The target is an Archease domain-containing protein from Archaea, modelled with this sequence: MAQPYRFLEHRADILFEAEGKDFKEALSNSALAMFSVIGKAEGKEKVKEKVKIKEKGENKEQLVVYFLSKLLSEMDTREIVFSSVKIEKLDEGKMEIEATALGENVRPKFSVKAVTFHELQVKEDKKGCTIRVLLDV

The starting antibody Fv, numbered sequentially along each chain, is: VH: EVQLVQSGAEVKKPGESLKISCKGSGYTFTDYDTGWVRQMPGKGLEWMGIIDPDIGVTRYSPSFQGQVTISADKSITTAYLQWSSLKASDTAMYYCARYNFNDPKDVLHWGQGTLVTVSS VL: DIVMTQTPLSSPVTLGQPASISCRSSQSLRDSRGINLLYWLQQRPGQPPRLLIYEASNRDSGVPDRFSGSGAGTDFTLKISRVEAEDVGVYYCMQLKQPPFTFGGGTKVEIK

Here is the predicted structure of the unmutated complex.
Amino acid sequence: MAQPYRFLEHRADILFEAEGKDFKEALSNSALAMFSVIGKAEGKEKVKEKVKIKEKGENKEQLVVYFLSKLLSEMDTREIVFSSVKIEKLDEGKMEIEATALGENVRPKFSVKAVTFHELQVKEDKKGCTIRVLLDV
Amino acid sequence: EVQLVQSGAEVKKPGESLKISCKGSGYTFTDYDTGWVRQMPGKGLEWMGIIDPDIGVTRYSPSFQGQVTISADKSITTAYLQWSSLKASDTAMYYCARYNFNDPKDVLHWGQGTLVTVSS
Amino acid sequence: DIVMTQTPLSSPVTLGQPASISCRSSQSLRDSRGINLLYWLQQRPGQPPRLLIYEASNRDSGVPDRFSGSGAGTDFTLKISRVEAEDVGVYYCMQLKQPPFTFGGGTKVEIK
């Protein structure tokens, strides 16, 4: 079974591409890719925390970085690893997003320092959306 | 029973390529990370890097970044350590290890080692 | 990178006498849960490494109770209360706090 994201070769940091039928789905899959780097949550049905977030950007690229950065910050602050995220609202006219993430209090295996704008791409066409992100580790 | 079985000893010349293997059994291969450790003759242990075979992500020690390639084939539950061009200084024992970051009672399991000798 | 410093480099010991090995890390090995991510390995001559102590003070399954680990933060100790012939080998501390997962330089325990 193919995952909706794949990791690309990079010398020092972690580069991935996530795919979806649209921007909303690709963005959700981008978050899952980031979570998979940070840790392996055991017993995904044993959720410890439900976290709601809101973010706003000036364009799709900025919204990607801010959304993923907010998720990263919440995992760090709460000392949890998210296993899933559901985008509740995405207003592409205002570039506003609301989402709920589910996390477990498990040991992260690797840290991510930042979600970066470096090599960031949002590509949309009739076949879907692809989001490319470089994570600073 | 967790087992890591490594490929046999190698005798190579400088400039040759080499790929050694570490086959895991007795556990779900994709649930755990597999790492590689070098031990030069008469020396201590050096962590080289690690792979998550589920997603294909690798992390390397800075000393080994760009010097070796770590990979995995999850269909045959095998991790690999690979050189494109061996040097005499690559002569060492190489161990693979399986890491469990979630259960401290099951944190680490070792392979038997693969001796690599590189000489003219 | 977290630097791990072991002392002594060599510990020749009379059979039946204690041995004590120190490991210091360049930064705290305590994670956000307060757990010290410090591990002790034994490598007998001609063998792969073997886990002895996990999370600073817990013996792995099958490890004799003459082995004990202690310490926290940046300073850790492995003690063997009565050294036996089978304890000859090199002992390493290792941290799993963050990559690269570094080792101490090793301590050779031998019977004099």

All structures and binding outcomes described here are computed predictions, not measurements.

What does light-chain S32R+P99V do to the starting design? The modelled interface improves, and this variant becomes the parent sequence. Light-chain S32 only rests against target E79, whereas arginine also reaches target D76, forming a salt bridge and a hydrogen bond to its backbone. Light-chain V99 lies against target F110 as the proline did. The new polar contacts may help, but neither edit is tested alone.

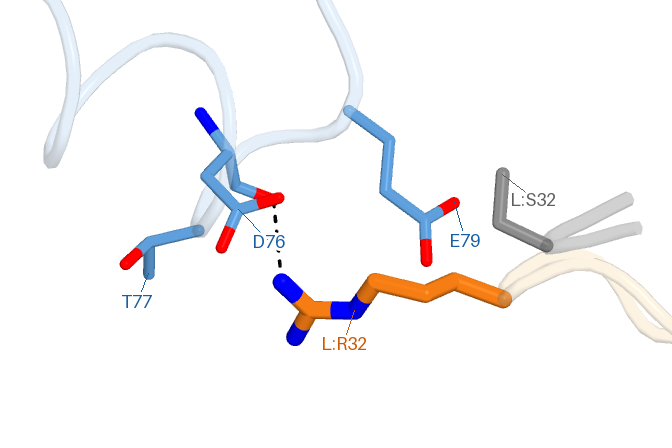
Light-chain S32R is shown near target D76, T77 and E79, with the old side chain gray, the new one orange and target residues blue. Dashes in these pictures mark polar contacts in a single prediction; a bond that most other predictions lack is treated as absent in the text.

How does heavy-chain F101E+P104I fare together with light-chain R33E? It is predicted to be severely damaging, and the parent sequence stays. Beforehand, heavy-chain F101 lies against target R107 and K109, light-chain R33 grazes R107, and heavy-chain P104 has no stable contact. The variant cannot be placed reliably, so its contacts are unknown. Glutamate might seem a natural partner for these basic residues, but their long hydrocarbon stems may favor an aromatic ring.

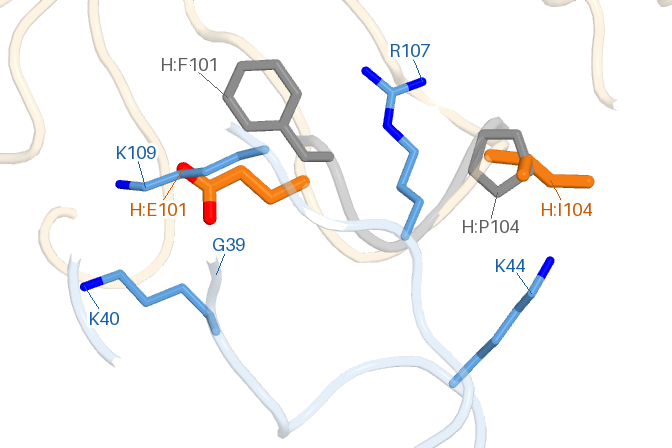
Heavy-chain F101E+P104I is laid onto the earlier pose, beside target K40, R107 and K109.

What follows from light-chain R32S+L37F+L96T? The combination is predicted to be advantageous and is carried forward. Restoring serine gives up the bonds to target D76 but brings hydrogen bonds to target E79. Phenylalanine takes over the leucine's contact with target R107, offering a flat face that generally suits arginine. Threonine keeps the backbone hydrogen bond to R107 and adds one from its side chain. Together these appear to outweigh the lost salt bridge.

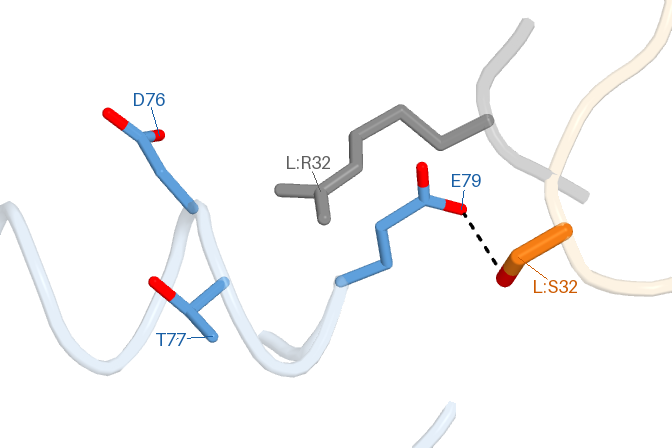
Light-chain R32S appears with target D76, T77 and E79.

What happens with heavy-chain N102E and light-chain D31R? The modelled interface deteriorates, so neither edit is kept. Heavy-chain N102 skims target K40 and V106, and glutamate merely skims K40 without forming a salt bridge. Light-chain D31 sits near the like-charged target E79. Arginine removes that repulsion and meets target P108, but may bring unwelcome positive charge toward neighboring R107.

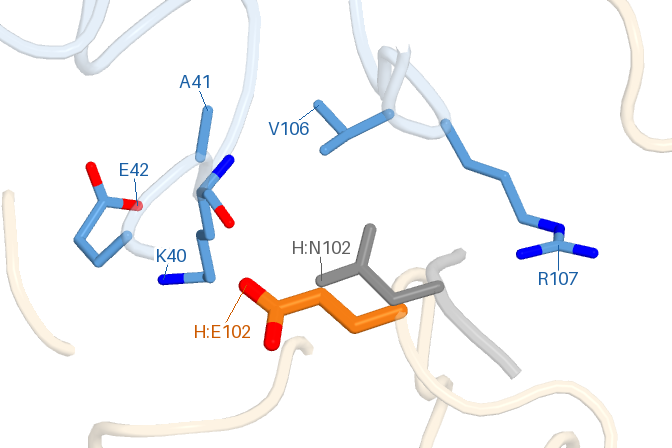
Heavy-chain N102E is drawn with target K40, E42, V106 and R107.

How does heavy-chain V57Y with light-chain D31K compare? This pair is predicted to be highly damaging and is discarded. In the parent sequence, heavy-chain V57 nestles against target F7 and I14, while light-chain D31 lies near target E79. No dependable pose emerges for the variant. Tyrosine may be too bulky for that hydrophobic patch, or lysine may suit the basic loop nearby poorly, but both ideas are conjecture.

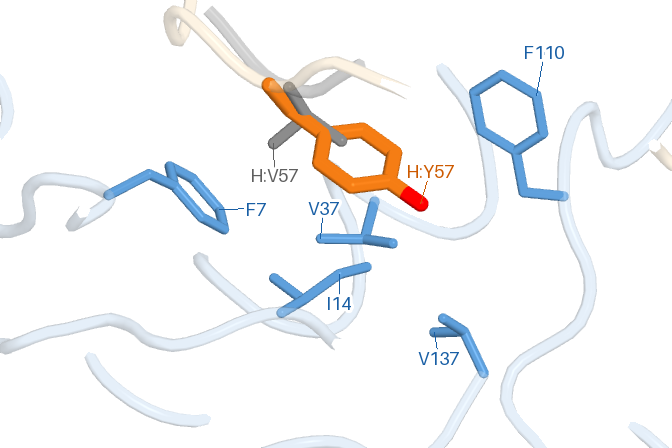
Heavy-chain V57Y is shown among target F7, I14, V37, F110 and V137.

What is the effect of heavy-chain R59K with light-chain R33T? The modelled interface deteriorates sharply, and the parent sequence stands. Heavy-chain R59 spans target F110 and V137, while lysine reaches only F110 despite carrying the same charge. The threonine loses light-chain R33's faint contacts with target N105, V106 and R107, and a hydrogen bond from light-chain T96 to R107 also disappears. The reach of either binder arginine may therefore matter.

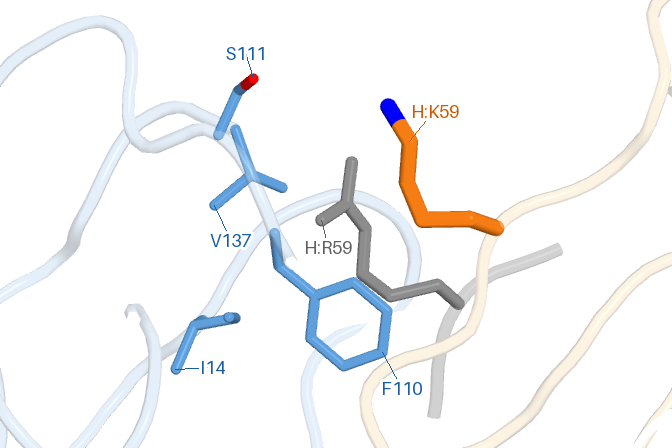
Heavy-chain R59K appears beside target I14, F110, S111 and V137.

Where does heavy-chain D54T+V57I+F101L lead? It is predicted to be very damaging and is dropped. Threonine remains at the fringe of target Q3 and K40, and isoleucine preserves the valine's contacts with target F7 and I14. The visible difference is at heavy-chain position 101, where leucine keeps target K109 but loses R107. This again suggests a role for the broad ring, although the other edits could share the blame.

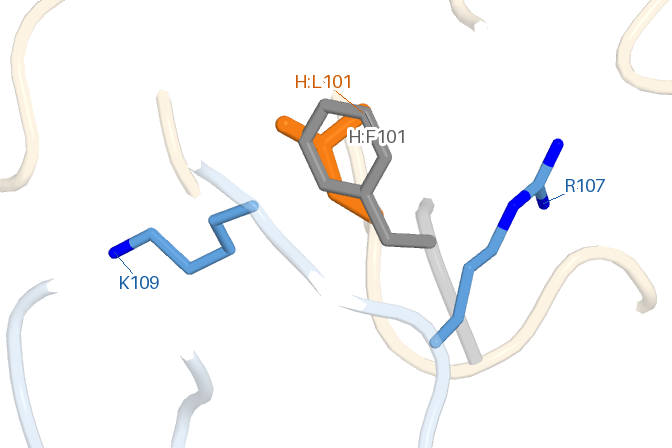
Heavy-chain F101L is drawn with target R107 and K109.

What about heavy-chain T30R with light-chain S32G? The pair is predicted to be tolerated, leaving the outcome about level, and is not adopted. At heavy-chain position 30, both residues only brush target K40. Glycine loses the serine's side-chain hydrogen bond to target E79 but retains the backbone one. The backbone of light-chain R33 gains a bond to E79, while heavy-chain F101 slips off target R107, so gains and losses may cancel.

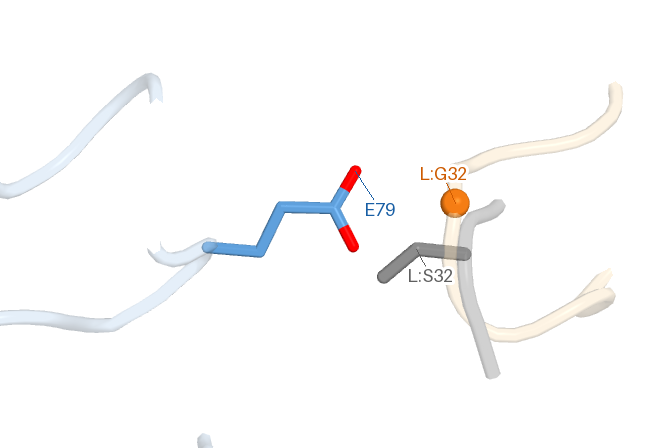
Light-chain S32G is shown next to target E79.

How does the design respond to heavy-chain D54E+R59I? Its modelled interface deteriorates, and the edits are set aside. Glutamate turns the aspartate's marginal contact with target K40 into a salt bridge. Isoleucine keeps target F110 but misses V137, just as lysine did. The new salt bridge, possibly exposed to water, seems not to repay the loss of the arginine.

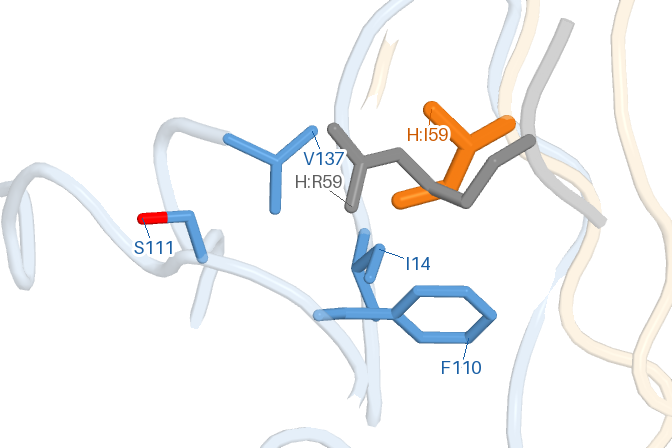
Heavy-chain R59I appears with target I14, F110, S111 and V137.

What comes of heavy-chain D54S with light-chain D31Y? The modelled interface improves, and both edits enter the parent sequence. Tyrosine removes the negative charge beside target E79, lies against E79, R107 and P108, and hydrogen-bonds to the target backbone at E79 and V106. The serine, like the aspartate before it, hardly reaches target Q3 and K40. Elsewhere, the backbone of heavy-chain D31 bonds to K40, and light-chain S32 loses a hydrogen bond to E79. The tyrosine's neutral ring and hydroxyl offer a plausible explanation, though its effect is not isolated.

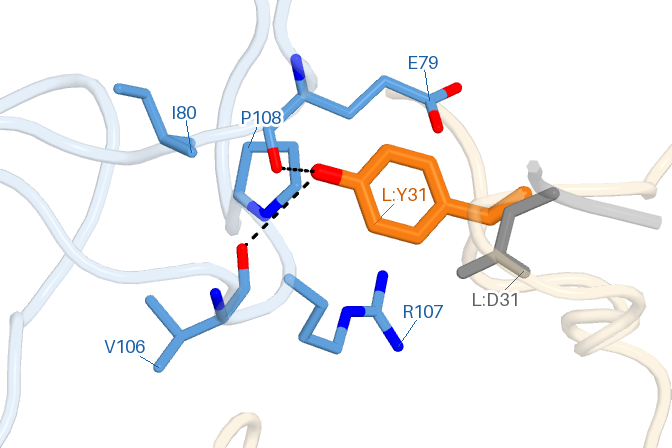
Light-chain D31Y is shown with target E79, I80, V106, R107 and P108.

What does heavy-chain D33L+D103L bring? It is predicted to be advantageous, and both leucines are retained. Heavy-chain position 33 trades salt bridges with target K40 and K109 for nonpolar contact with K109 and F110. Heavy-chain position 103, previously without a steady partner, now rests on target R107. Heavy-chain D106 also settles against R107 and forms a salt bridge with it, while heavy-chain V57 reaches F110. The costs include heavy-chain N102's hydrogen bond to K40 and light-chain Y31's contact with R107. Covering this target loop may be worth more than the original charge pairs.

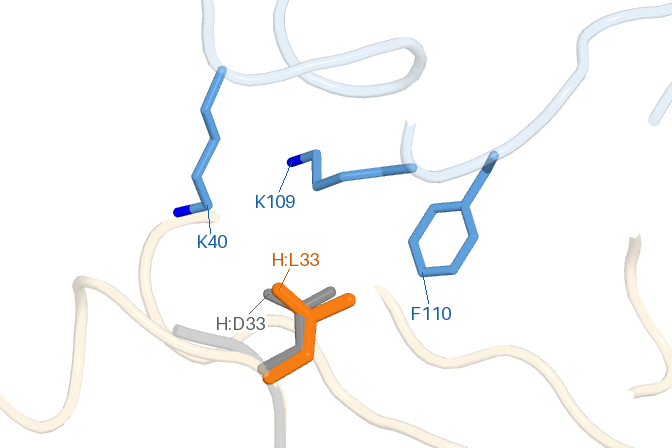
Heavy-chain D33L is drawn beside target K40, K109 and F110.

How does heavy-chain L103D perform with light-chain F37W? The modelled interface deteriorates, leaving the parent sequence in place. Aspartate gives up the leucine's hold on target R107, and heavy-chain D106 no longer presses against that arginine. Tryptophan still meets R107 but, despite its size, loses the phenylalanine's contact with target P108. Either loss of fit could account for the result.

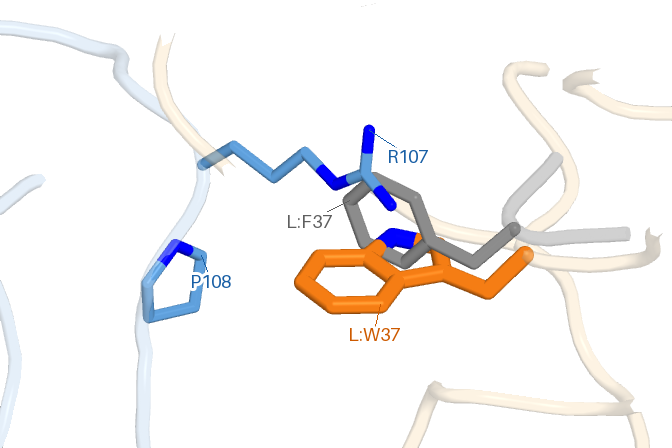
Light-chain F37W appears next to target R107 and P108.

What results from heavy-chain T30N with light-chain Y31M+Y39V? The variant is predicted to be damaging and is not pursued. Methionine touches target E79 and R107 but, lacking a hydroxyl, loses the tyrosine's hydrogen bonds to target E79, N105 and V106. Heavy-chain position 30 loses its backbone bond to target K40, and light-chain position 39 its slight contact with R107. Heavy-chain L103 and D106 also ease away from R107, and light-chain F37 from target P108. New contacts from heavy-chain D52 and light-chain S32 apparently do not compensate.

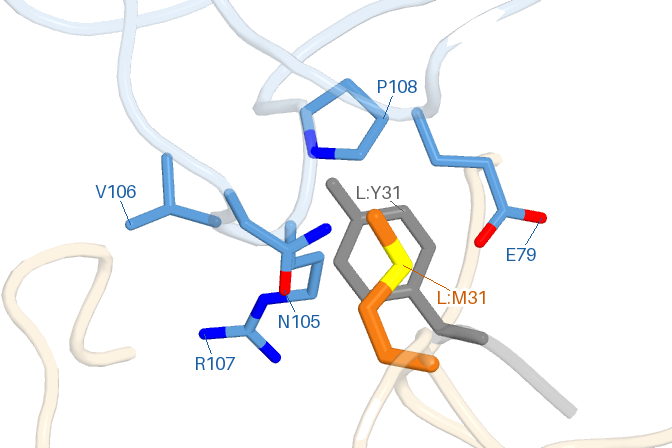
Light-chain Y31M is shown among target E79, N105, V106, R107 and P108.

What difference does heavy-chain N102Y+L103M make? The modelled interface deteriorates, so the parent sequence is unchanged. Where asparagine only grazes target R107, tyrosine lies against target G39, K40 and K109 and hydrogen-bonds to K109. Methionine, however, finds no stable partner, and both heavy-chain positions 103 and 106 lose their packing against R107. Enclosing that arginine seems to count for more than adding contacts nearby.

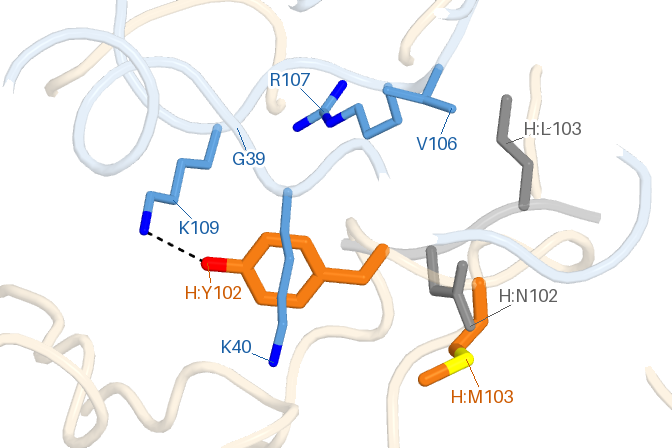
Heavy-chain N102Y+L103M is drawn with target G39, K40, R107 and K109.

How does heavy-chain D52N with light-chain F37I turn out? It is predicted to be strongly damaging and is rejected. Neutral asparagine touches target F110 but cannot replace the aspartate's salt bridges to target K40 and K109. Isoleucine keeps target R107 and loses P108. The antibody also shifts, bringing heavy-chain N102 onto target A41 and E42 and taking light-chain V99 off F110. The lost charge may have anchored the pose, although the lost ring could contribute too.

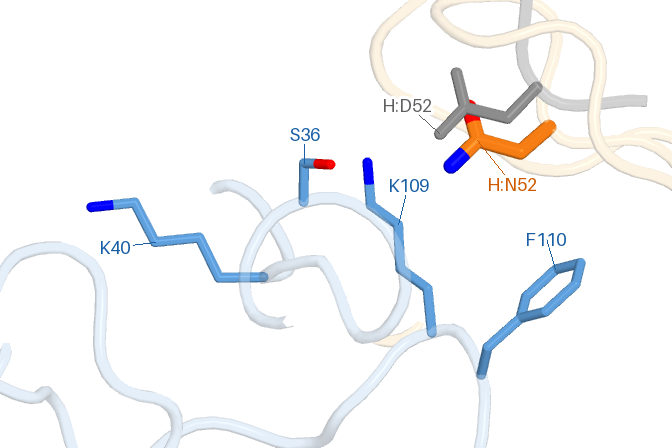
Heavy-chain D52N appears with target S36, K40, K109 and F110.

What does light-chain S32R+F37Y do in this setting? The modelled interface deteriorates, and neither edit is taken up. Arginine again forms a salt bridge with target D76 and also contacts target I80 and P108, but forfeits the serine's hydrogen bond to target N105. The new tyrosine keeps target R107 without P108. Meanwhile, light-chain Y31 loses its grip on target E79, and heavy-chain L103 leaves R107. An edit that once accompanied a gain may fit differently after its neighbors change.

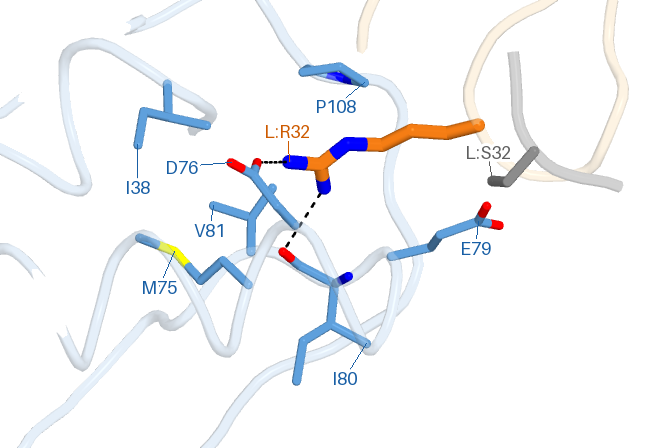
Light-chain S32R is shown with the old binder laid onto the new pose, near target D76, E79, I80 and P108.

The best design overall carries heavy-chain D33L+D54S+D103L and light-chain D31Y+L37F+L96T+P99V. Its modelled interface is greatly improved over the start and is predicted with confidence.

Its sequence is: VH: EVQLVQSGAEVKKPGESLKISCKGSGYTFTDYLTGWVRQMPGKGLEWMGIIDPSIGVTRYSPSFQGQVTISADKSITTAYLQWSSLKASDTAMYYCARYNFNLPKDVLHWGQGTLVTVSS VL: DIVMTQTPLSSPVTLGQPASISCRSSQSLRYSRGINFLYWLQQRPGQPPRLLIYEASNRDSGVPDRFSGSGAGTDFTLKISRVEAEDVGVYYCMQTKQVPFTFGGGTKVEIK

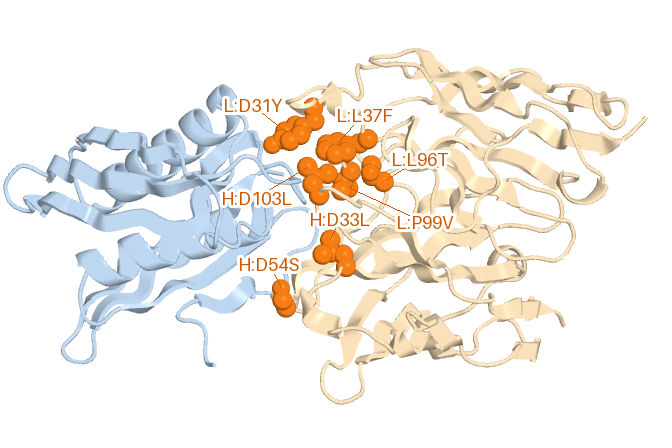
The whole final complex is shown with the target pale blue, the binder pale orange and side chains that differ from the start as orange spheres.

The predictions favor a binder that wraps the target loop from N105 to F110, treating R107 and K109 as surfaces to cover as well as charges to pair. Around target R107, they favor phenylalanines at heavy-chain 101 and light-chain 37, leucine at heavy-chain 103, an acid at heavy-chain 106 and a hydroxyl at light-chain 96. Tyrosine at light-chain 31 links this loop to target E79. Target F110 suits the aliphatic side chains of heavy-chain L33, I50 and V57 and light-chain V99, with heavy-chain R59 extending to target V137. Heavy-chain I55 and V57 cover target F7, and heavy-chain D52 supplies the negative charge for target K40 and K109.

Because the edits come in groups, the cautions are inferences. The predictions disfavor neutralizing heavy-chain D52, replacing heavy-chain R59, F101 or L103, altering light-chain F37, or placing a positive charge at light-chain 31. They also disfavor gaining a peripheral salt bridge at the expense of a close fit around the target's R107 to F110 stretch and neighboring V137.